The target is a molybdenum cofactor guanylyltransferase from Sphingomonadales: MTGPSPRILGAILAGGQSSRFGADKALALLGGKTLLDHVAASLAPQVDALAVVGRAYADINSIADVPRPGLGPLGALAGALRYAVEGGFGAVLSVPCDAPVLPGDLRRILSGDGAAYLRDLPVIGWWPAMLARPLARWLDDDNPRSVRRWADTVGARAIAVDRLPPNINTPADLAALGG

The starting design was a 71-residue minibinder: NELEVILEVIIRRLSKGKLEVIIRLTKIEGGEVDENTFIFKIDENDPEDLETARQIIAMFLRRALHEAEEQ

Predicted structure:
Amino acid sequence: MTGPSPRILGAILAGGQSSRFGADKALALLGGKTLLDHVAASLAPQVDALAVVGRAYADINSIADVPRPGLGPLGALAGALRYAVEGGFGAVLSVPCDAPVLPGDLRRILSGDGAAYLRDLPVIGWWPAMLARPLARWLDDDNPRSVRRWADTVGARAIAVDRLPPNINTPADLAALGG
Amino acid sequence: NELEVILEVIIRRLSKGKLEVIIRLTKIEGGEVDENTFIFKIDENDPEDLETARQIIAMFLRRALHEAEEQ
């Protein structure tokens, strides 16, 4: 009884500030490409459309945080979920902008009827579009802005993986990846 | 193994015009218990909140039926 598979929006959460890198780490180079380029390349094959949330970057769709910038990853996710609802997407697959080596099977391991996220990196997650209003209500109520705390209230499943994608937080982390 | 899937929907009035919808899905299989809970506060006068609540309940019902399938 199901129609075509719903369209999936890949959202690169990119509105944060670099703290320990001394510059915008999303634009740091690994093998001649920015970290953001690497993330986009890893995510694009797994989704039906790609967007960057919290900044403009290249020719990729840009989405604003909702209701406003400065609310951390949940504000970015809220923007992506609103865009997904308005654009007819069934779900958002979110990733951070500082994890250039993403698993190629995120859609397979996370997708489903309900929300799911990587236990040890909650910003990587699968969020059905119907969660747009629950998240908006959570942000309206001055609740904690932790992805994990909100995810608990919406029945998200925490998925353990054998290989956690590395995040780049320092120049040493970049050097360890061969960059 | 014996399999039991329990779906609970609890609607609680928080204040005038404000409801809390709590959905709990419990799967019991071979002595193992897996619980999943969804909490959504709604404005009972907002049609979009009501429709979202309906969609979430429908999602949990579909999940419950799927988990009740043996496989």
């Amino acid at each position: 009884m199901t129609g075509p598979s719903p369209r999936i929006l890949g959202a690169i959460l990119a509105g944060g500030q670099s703290s320990r890198f001394g510059a915008d780490k999303a634009l740091a180079l690994l093998g001649g490409k920015t970290l953001l380029d690497h993330v986009a390349a890893s995510l694009a094959p797994q989704v039906d459309a790609l967007a960057v949330v919290g900044r403009a970057y290249a020719d990729i769709n840009s989405i604003a945080d909702v209701p406003r910038p400065g609310l951390g990853p949940l504000g970015a996710l809220a923007g992506a979920l609103r865009y997904a609802v308005e654009g007819g997407f069934g779900a958002v697959l979110s990733v951070p902008c500082d994890a250039p080596v993403l698993p190629g099977d995120l859609r397979r391991i996370l997708s489903g009827d309900g929300a799911a996220y990587l236990r040890d990196l909650p910003v990587i997650g699968w969020w059905p579009a119907m969660l747009a209003r629950p998240l908006a209500r959570w942000l309206d109520d001055d609740n904690p802005r932790s992805v994990r705390r909100w995810a608990d209230t919406v029945g998200a499943r925490a998925i353990a993986v054998d290989r956690l994608p590395p995040n780049i937080n320092t120049p040493a982390d970049l050097a360890a990846l061969g960059g | 193994n014996e399999l039991e899937v329990i779906l609970e929907v609890i609607i609680r009035r928080l204040s005038k015009g404000k409801l809390e919808v709590i959905i709990r899905l419990t799967k019991i299989e071979g002595g193992e218990v897996d619980e999943n809970t969804f909490i959504f506060k709604i404005d009972e006068n907002d049609p979009e909140d009501l429709e979202t609540a309906r969609q979430i309940i429908a999602m949990f019902l579909r999940r419950a039926l799927h988990e009740a399938e043996e496989q």

The site on the target centred on a nonpolar patch formed by Met130, Leu131, Pro134 and Val154, bordered by Arg133, Arg137, Arg157 and Asp113. The binder covered it with its first helix and third strand. That strand paired with the target backbone at Thr153 and Gly155, while acidic binder residues met the arginines.

The structures and all effects on binding are a prediction model's presumably reasonable guesses, and none was measured. Each candidate made one swap in the parent sequence, meaning the best design so far, and only improvements were carried forward.

## Candidate 1: I56K

Ile56, on the binder's helix, rested against target Met130. With I56K, the design was predicted to bind far worse. The model could not place this binder with confidence, probably because the swap put a charge against the nonpolar patch.

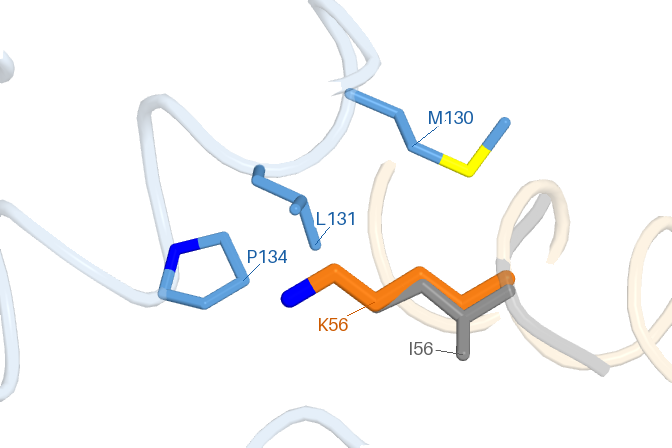
I56K overlaid on the parent's pose, with the old side chain gray, the new one orange, and target Met130, Leu131 and Pro134 blue. Each close-up shows one of several predicted models, with close polar atoms joined by dashes; only those that persist from model to model count as bonds in the text.

## Candidate 2: M59T

M59T shortened a helix side chain that touched target Asp113 and Met130. Predicted binding was about the same. Thr59 still reached Met130, which suggests that the lost contact with Asp113 mattered little here.

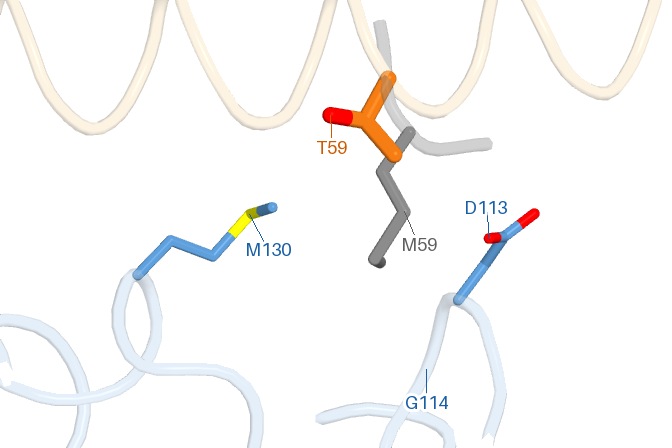
M59T beside target Asp113, Gly114 and Met130.

## Candidate 3: A53I

A53I enlarged a helix residue that had no consistent contact with the target. The candidate was predicted to bind better and became the parent sequence.

Ile53 made no lasting contact either, but its surroundings shifted. The backbone of binder Lys41 gained a hydrogen bond to target Arg137, and binder Gln55 and Met59 reached target Met130 and Pro128, respectively. Binder Phe38 left target Leu131, and binder Asp46 lost its salt bridge to target Arg137. The larger side chain may have adjusted the packing within the binder.

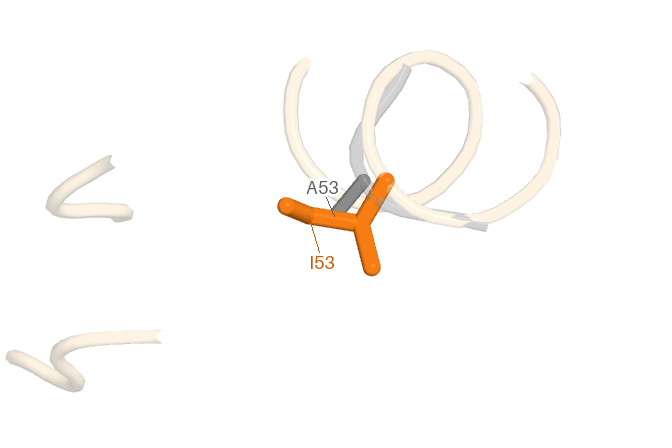
A53I, with no target residue near enough to draw.

## Candidate 4: I39T

Binder Ile39, in the strand, shared a backbone hydrogen bond with target Thr153. I39T left predicted binding essentially unchanged. Thr39 kept the bond, as might be expected of an interaction that does not use the side chain.

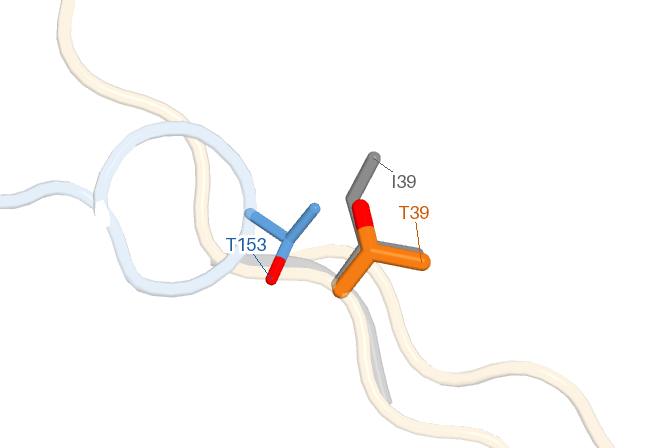
I39T beside target Thr153.

## Candidate 5: I42T

I42T altered a strand residue that only grazed target Arg137. The prediction was for far worse binding. Thr42 had no stable target contact, binder Lys41 lost its hydrogen bond to Arg137, and binder Lys18 brought a like charge near that arginine. Although the contacts lost with A53I returned, Ile42 may have been needed to hold the strand in position.

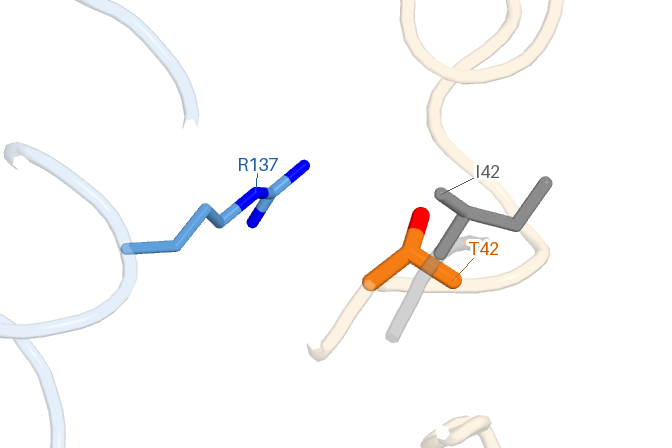
I42T near target Arg137.

## Candidate 6: R63M

Binder Arg63, in the helix, touched target Asp113 and hydrogen-bonded to the backbone of target Gly155, while lying close to target Arg157. R63M was predicted to bind better and was carried forward.

Met63 lay against target Asp113 and Gly114. The strand also shifted: binder Phe38 traded target Pro134 for Gly155, binder Phe40 reached target Val154, and binder Thr37 lost its backbone bond to Gly155. Relief of the repulsion between the arginines plausibly outweighed the lost hydrogen bonds.

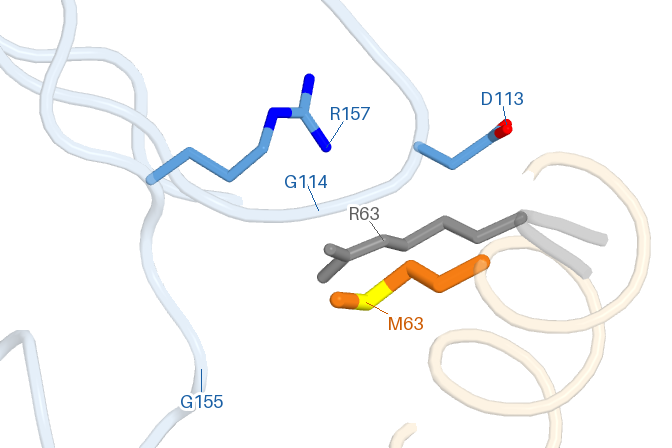
R63M among target Asp113, Gly114, Gly155 and Arg157.

## Candidate 7: I39T

I39T came up again in the new parent sequence, where Ile39 had no persistent target contact. This candidate was predicted to bind about as well as its parent. Thr39 also stayed out of contact, so either branched, strand-friendly side chain seemed adequate.

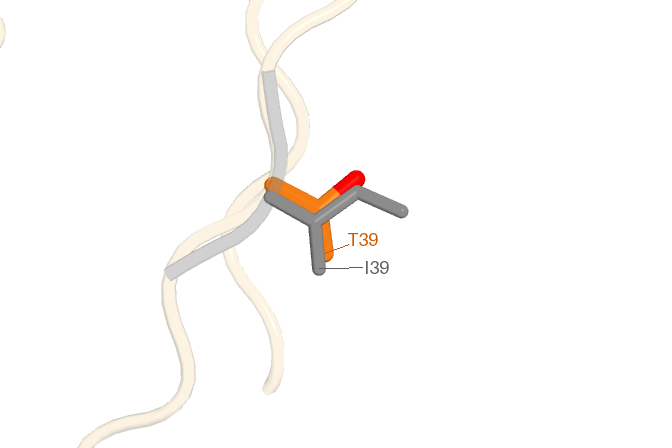
I39T, with no target residue close enough to show.

## Candidate 8: F40Y

F40Y added a hydroxyl to a ring on the binder's strand that sat against target Pro134 and Val154. Modelled binding became far worse. Tyr40 kept Pro134 but lost Val154, even as binder Asn36 and Thr37 formed hydrogen bonds to target Gly155. The longer, more polar ring may have fitted this space poorly.

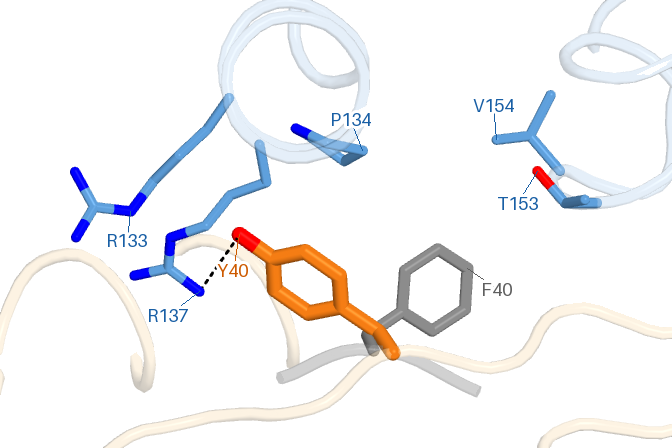
F40Y with target Arg133, Pro134, Arg137, Thr153 and Val154.

## Candidate 9: D46F

Asp46, in a binder loop, formed a salt bridge with target Arg133. The D46F candidate was predicted to bind far worse, and no reliable arrangement of the complex emerged. Phenylalanine cannot balance the arginine's charge, which was the likely cause.

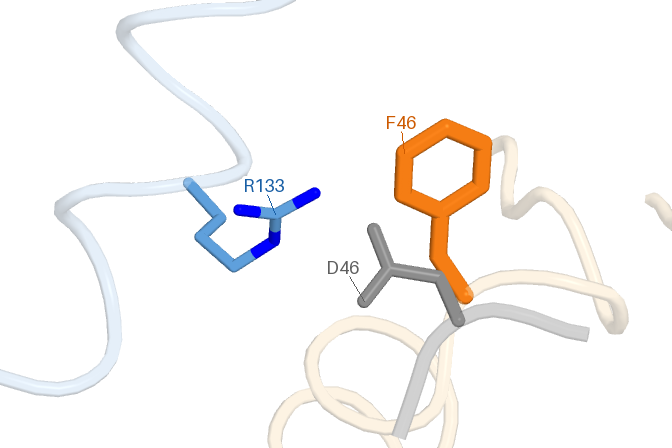
D46F beside target Arg133.

## Candidate 10: F38D

F38D put an acid in place of a strand residue that touched target Val154 and Gly155. Far worse binding was predicted. The binder adopted a different pose, with Asp38 forming a salt bridge to target Lys25. A small charged group presumably could not cover the nonpolar surface as the ring had.

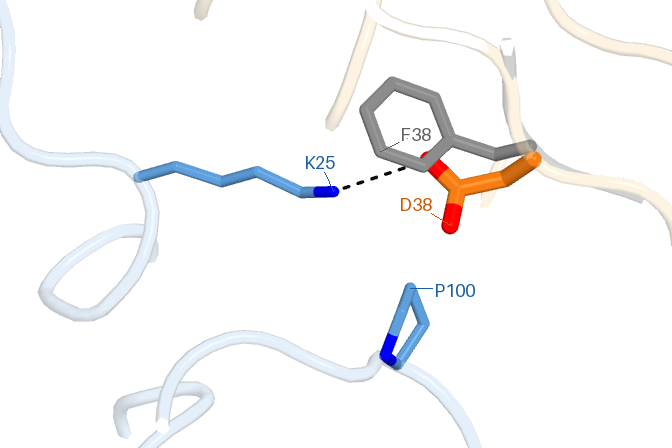
F38D near target Lys25 and Pro100, with the old binder overlaid on the new pose.

## Candidate 11: F60A

Binder Phe60 reached from the helix to target Gly155. Removing its ring with F60A made predicted binding far worse.

Ala60 fell short of the target, and binder Phe40 lost its hold on target Pro134 and Val154. New salt bridges from binder Lys18 and Lys41 to target Asp141 did not compensate. The ring probably supported the neighbouring strand as well as touching the target.

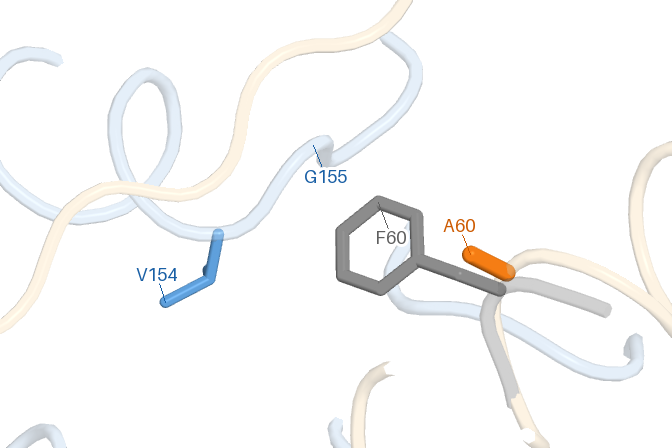
F60A near target Val154 and Gly155.

## Candidate 12: K41Y

K41Y changed the strand residue whose backbone hydrogen-bonded to target Arg137. The resulting design was predicted to bind far worse. Tyr41 merely brushed Arg137, so the bulky ring may have disturbed the backbone geometry that the bond required.

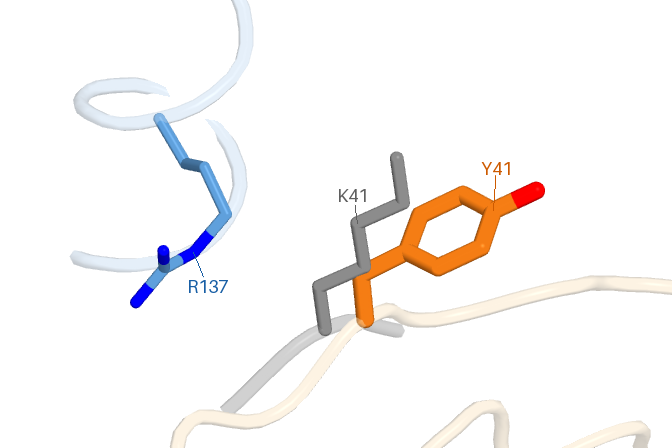
K41Y beside target Arg137.

## Candidate 13: R62P

Binder Arg62 lay against target Asp113 and formed a salt bridge with it. After R62P, computed binding was far worse, and the binder's placement was uncertain. Proline removed the charge and probably distorted the helix too, but this candidate could not separate those effects.

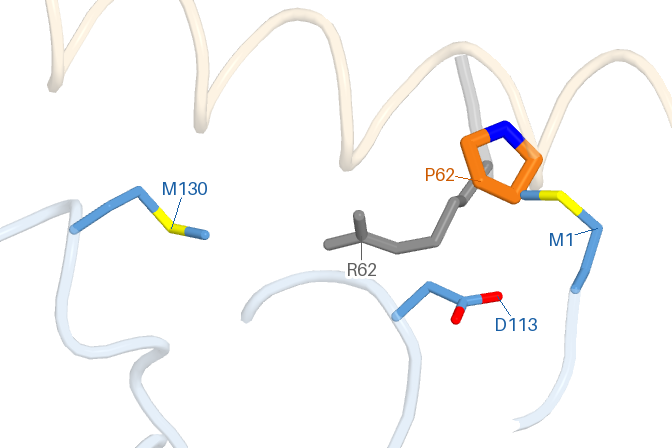
R62P overlaid on the parent's pose, with target Met1, Asp113 and Met130.

## Candidate 14: I56V

I56V trimmed one carbon from binder Ile56, which in this parent sequence touched target Pro134. The candidate was predicted to bind far worse. Val56 made only glancing contact with target Met130. Together with I56K, this suggested that the position needs both nonpolar character and enough reach.

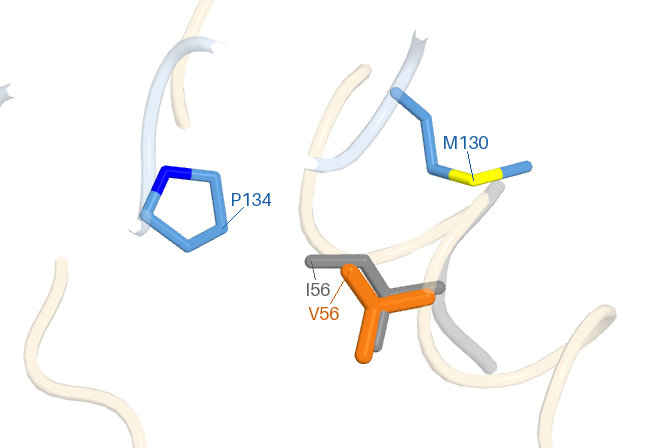
I56V with target Met130 and Pro134.

## Candidate 15: D49Q

D49Q neutralized a helix residue that formed salt bridges with target Arg133 and Arg137. Binding was expected to be far worse, and the model found no dependable pose. Glutamine can form hydrogen bonds, but apparently could not replace a negative charge beside these arginines.

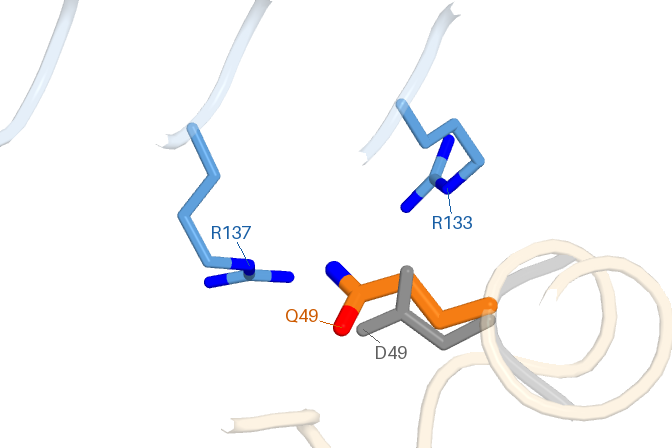
D49Q overlaid on the parent's pose, with target Arg133 and Arg137.

## Candidate 16: F40M

F40M replaced the strand's ring against target Pro134 and Val154 with a flexible chain. This candidate was predicted to bind better and took over as the parent sequence.

Met40 lay along target Arg133, Pro134 and Arg137, and binder Asn36 and Thr37 regained hydrogen bonds to target Gly155. F40Y had also restored those bonds and lost Val154, so the difference more likely came from methionine's ability to mould itself to the target helix.

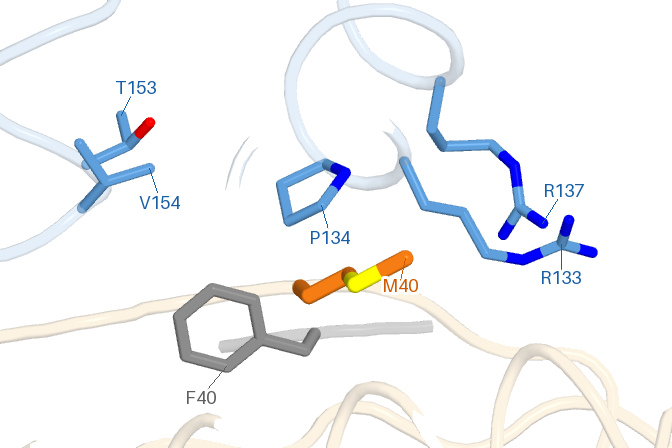
F40M with target Arg133, Pro134, Arg137, Thr153 and Val154.

## Candidate 17: D43M

Binder Asp43, in the strand, made only marginal contact with target Arg137. D43M was predicted to bind worse. Met43 remained just as peripheral, while binder Lys41 lost its hydrogen bond to Arg137 and binder Asp46 gained a salt bridge there. These mixed changes did not clearly explain the result.

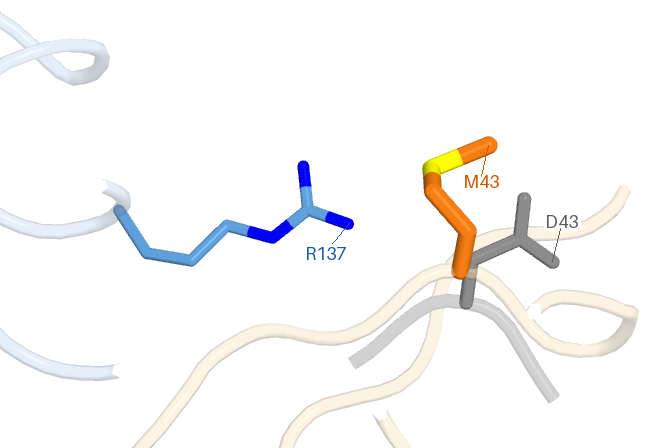
D43M near target Arg137.

## The final design and what the target wants

The best design combined A53I, R63M and F40M: NELEVILEVIIRRLSKGKLEVIIRLTKIEGGEVDENTFIMKIDENDPEDLETIRQIIAMFLRMALHEAEEQ

It was predicted to bind far better than the starting design, and its interface was modelled with confidence.

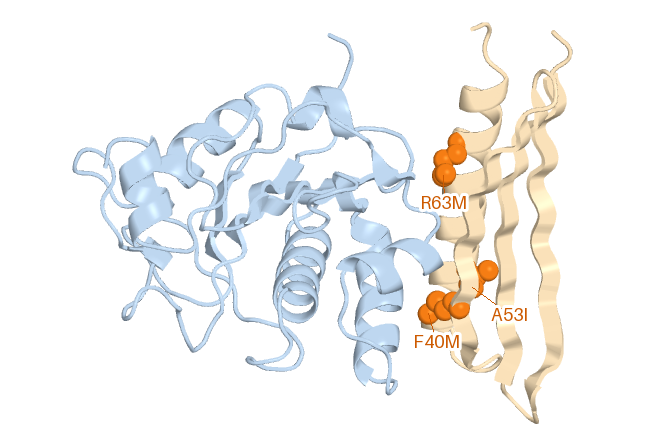
The final complex, with the target pale blue, the binder pale orange and the changed side chains as orange spheres.

The predictions favored a nonpolar centre over target Met130, Pro134, Val154 and Gly155. On the binder, that meant large hydrophobic side chains at 38 and 60, isoleucine's reach at 56, and flexible methionine at 40, where tyrosine fared poorly. Isoleucine was also preferred at 42 and 53, probably as internal support.

Around the rim, they favored binder Asp46 and Asp49 facing the target's Arg133 and Arg137 patch, binder Arg62 facing target Asp113, and neutral methionine at 63 in place of a positive charge near target Arg157. The binder's strand supplied backbone hydrogen bonds from positions 37, 39 and 41 to target Gly155, Thr153 and Arg137.

Binder positions 39 and 59 tolerated threonine. The predictions argued against charged or smaller side chains in place of Phe38, Ile56 or Phe60, loss of the rim's acids, tyrosine at 41, and proline in the helix.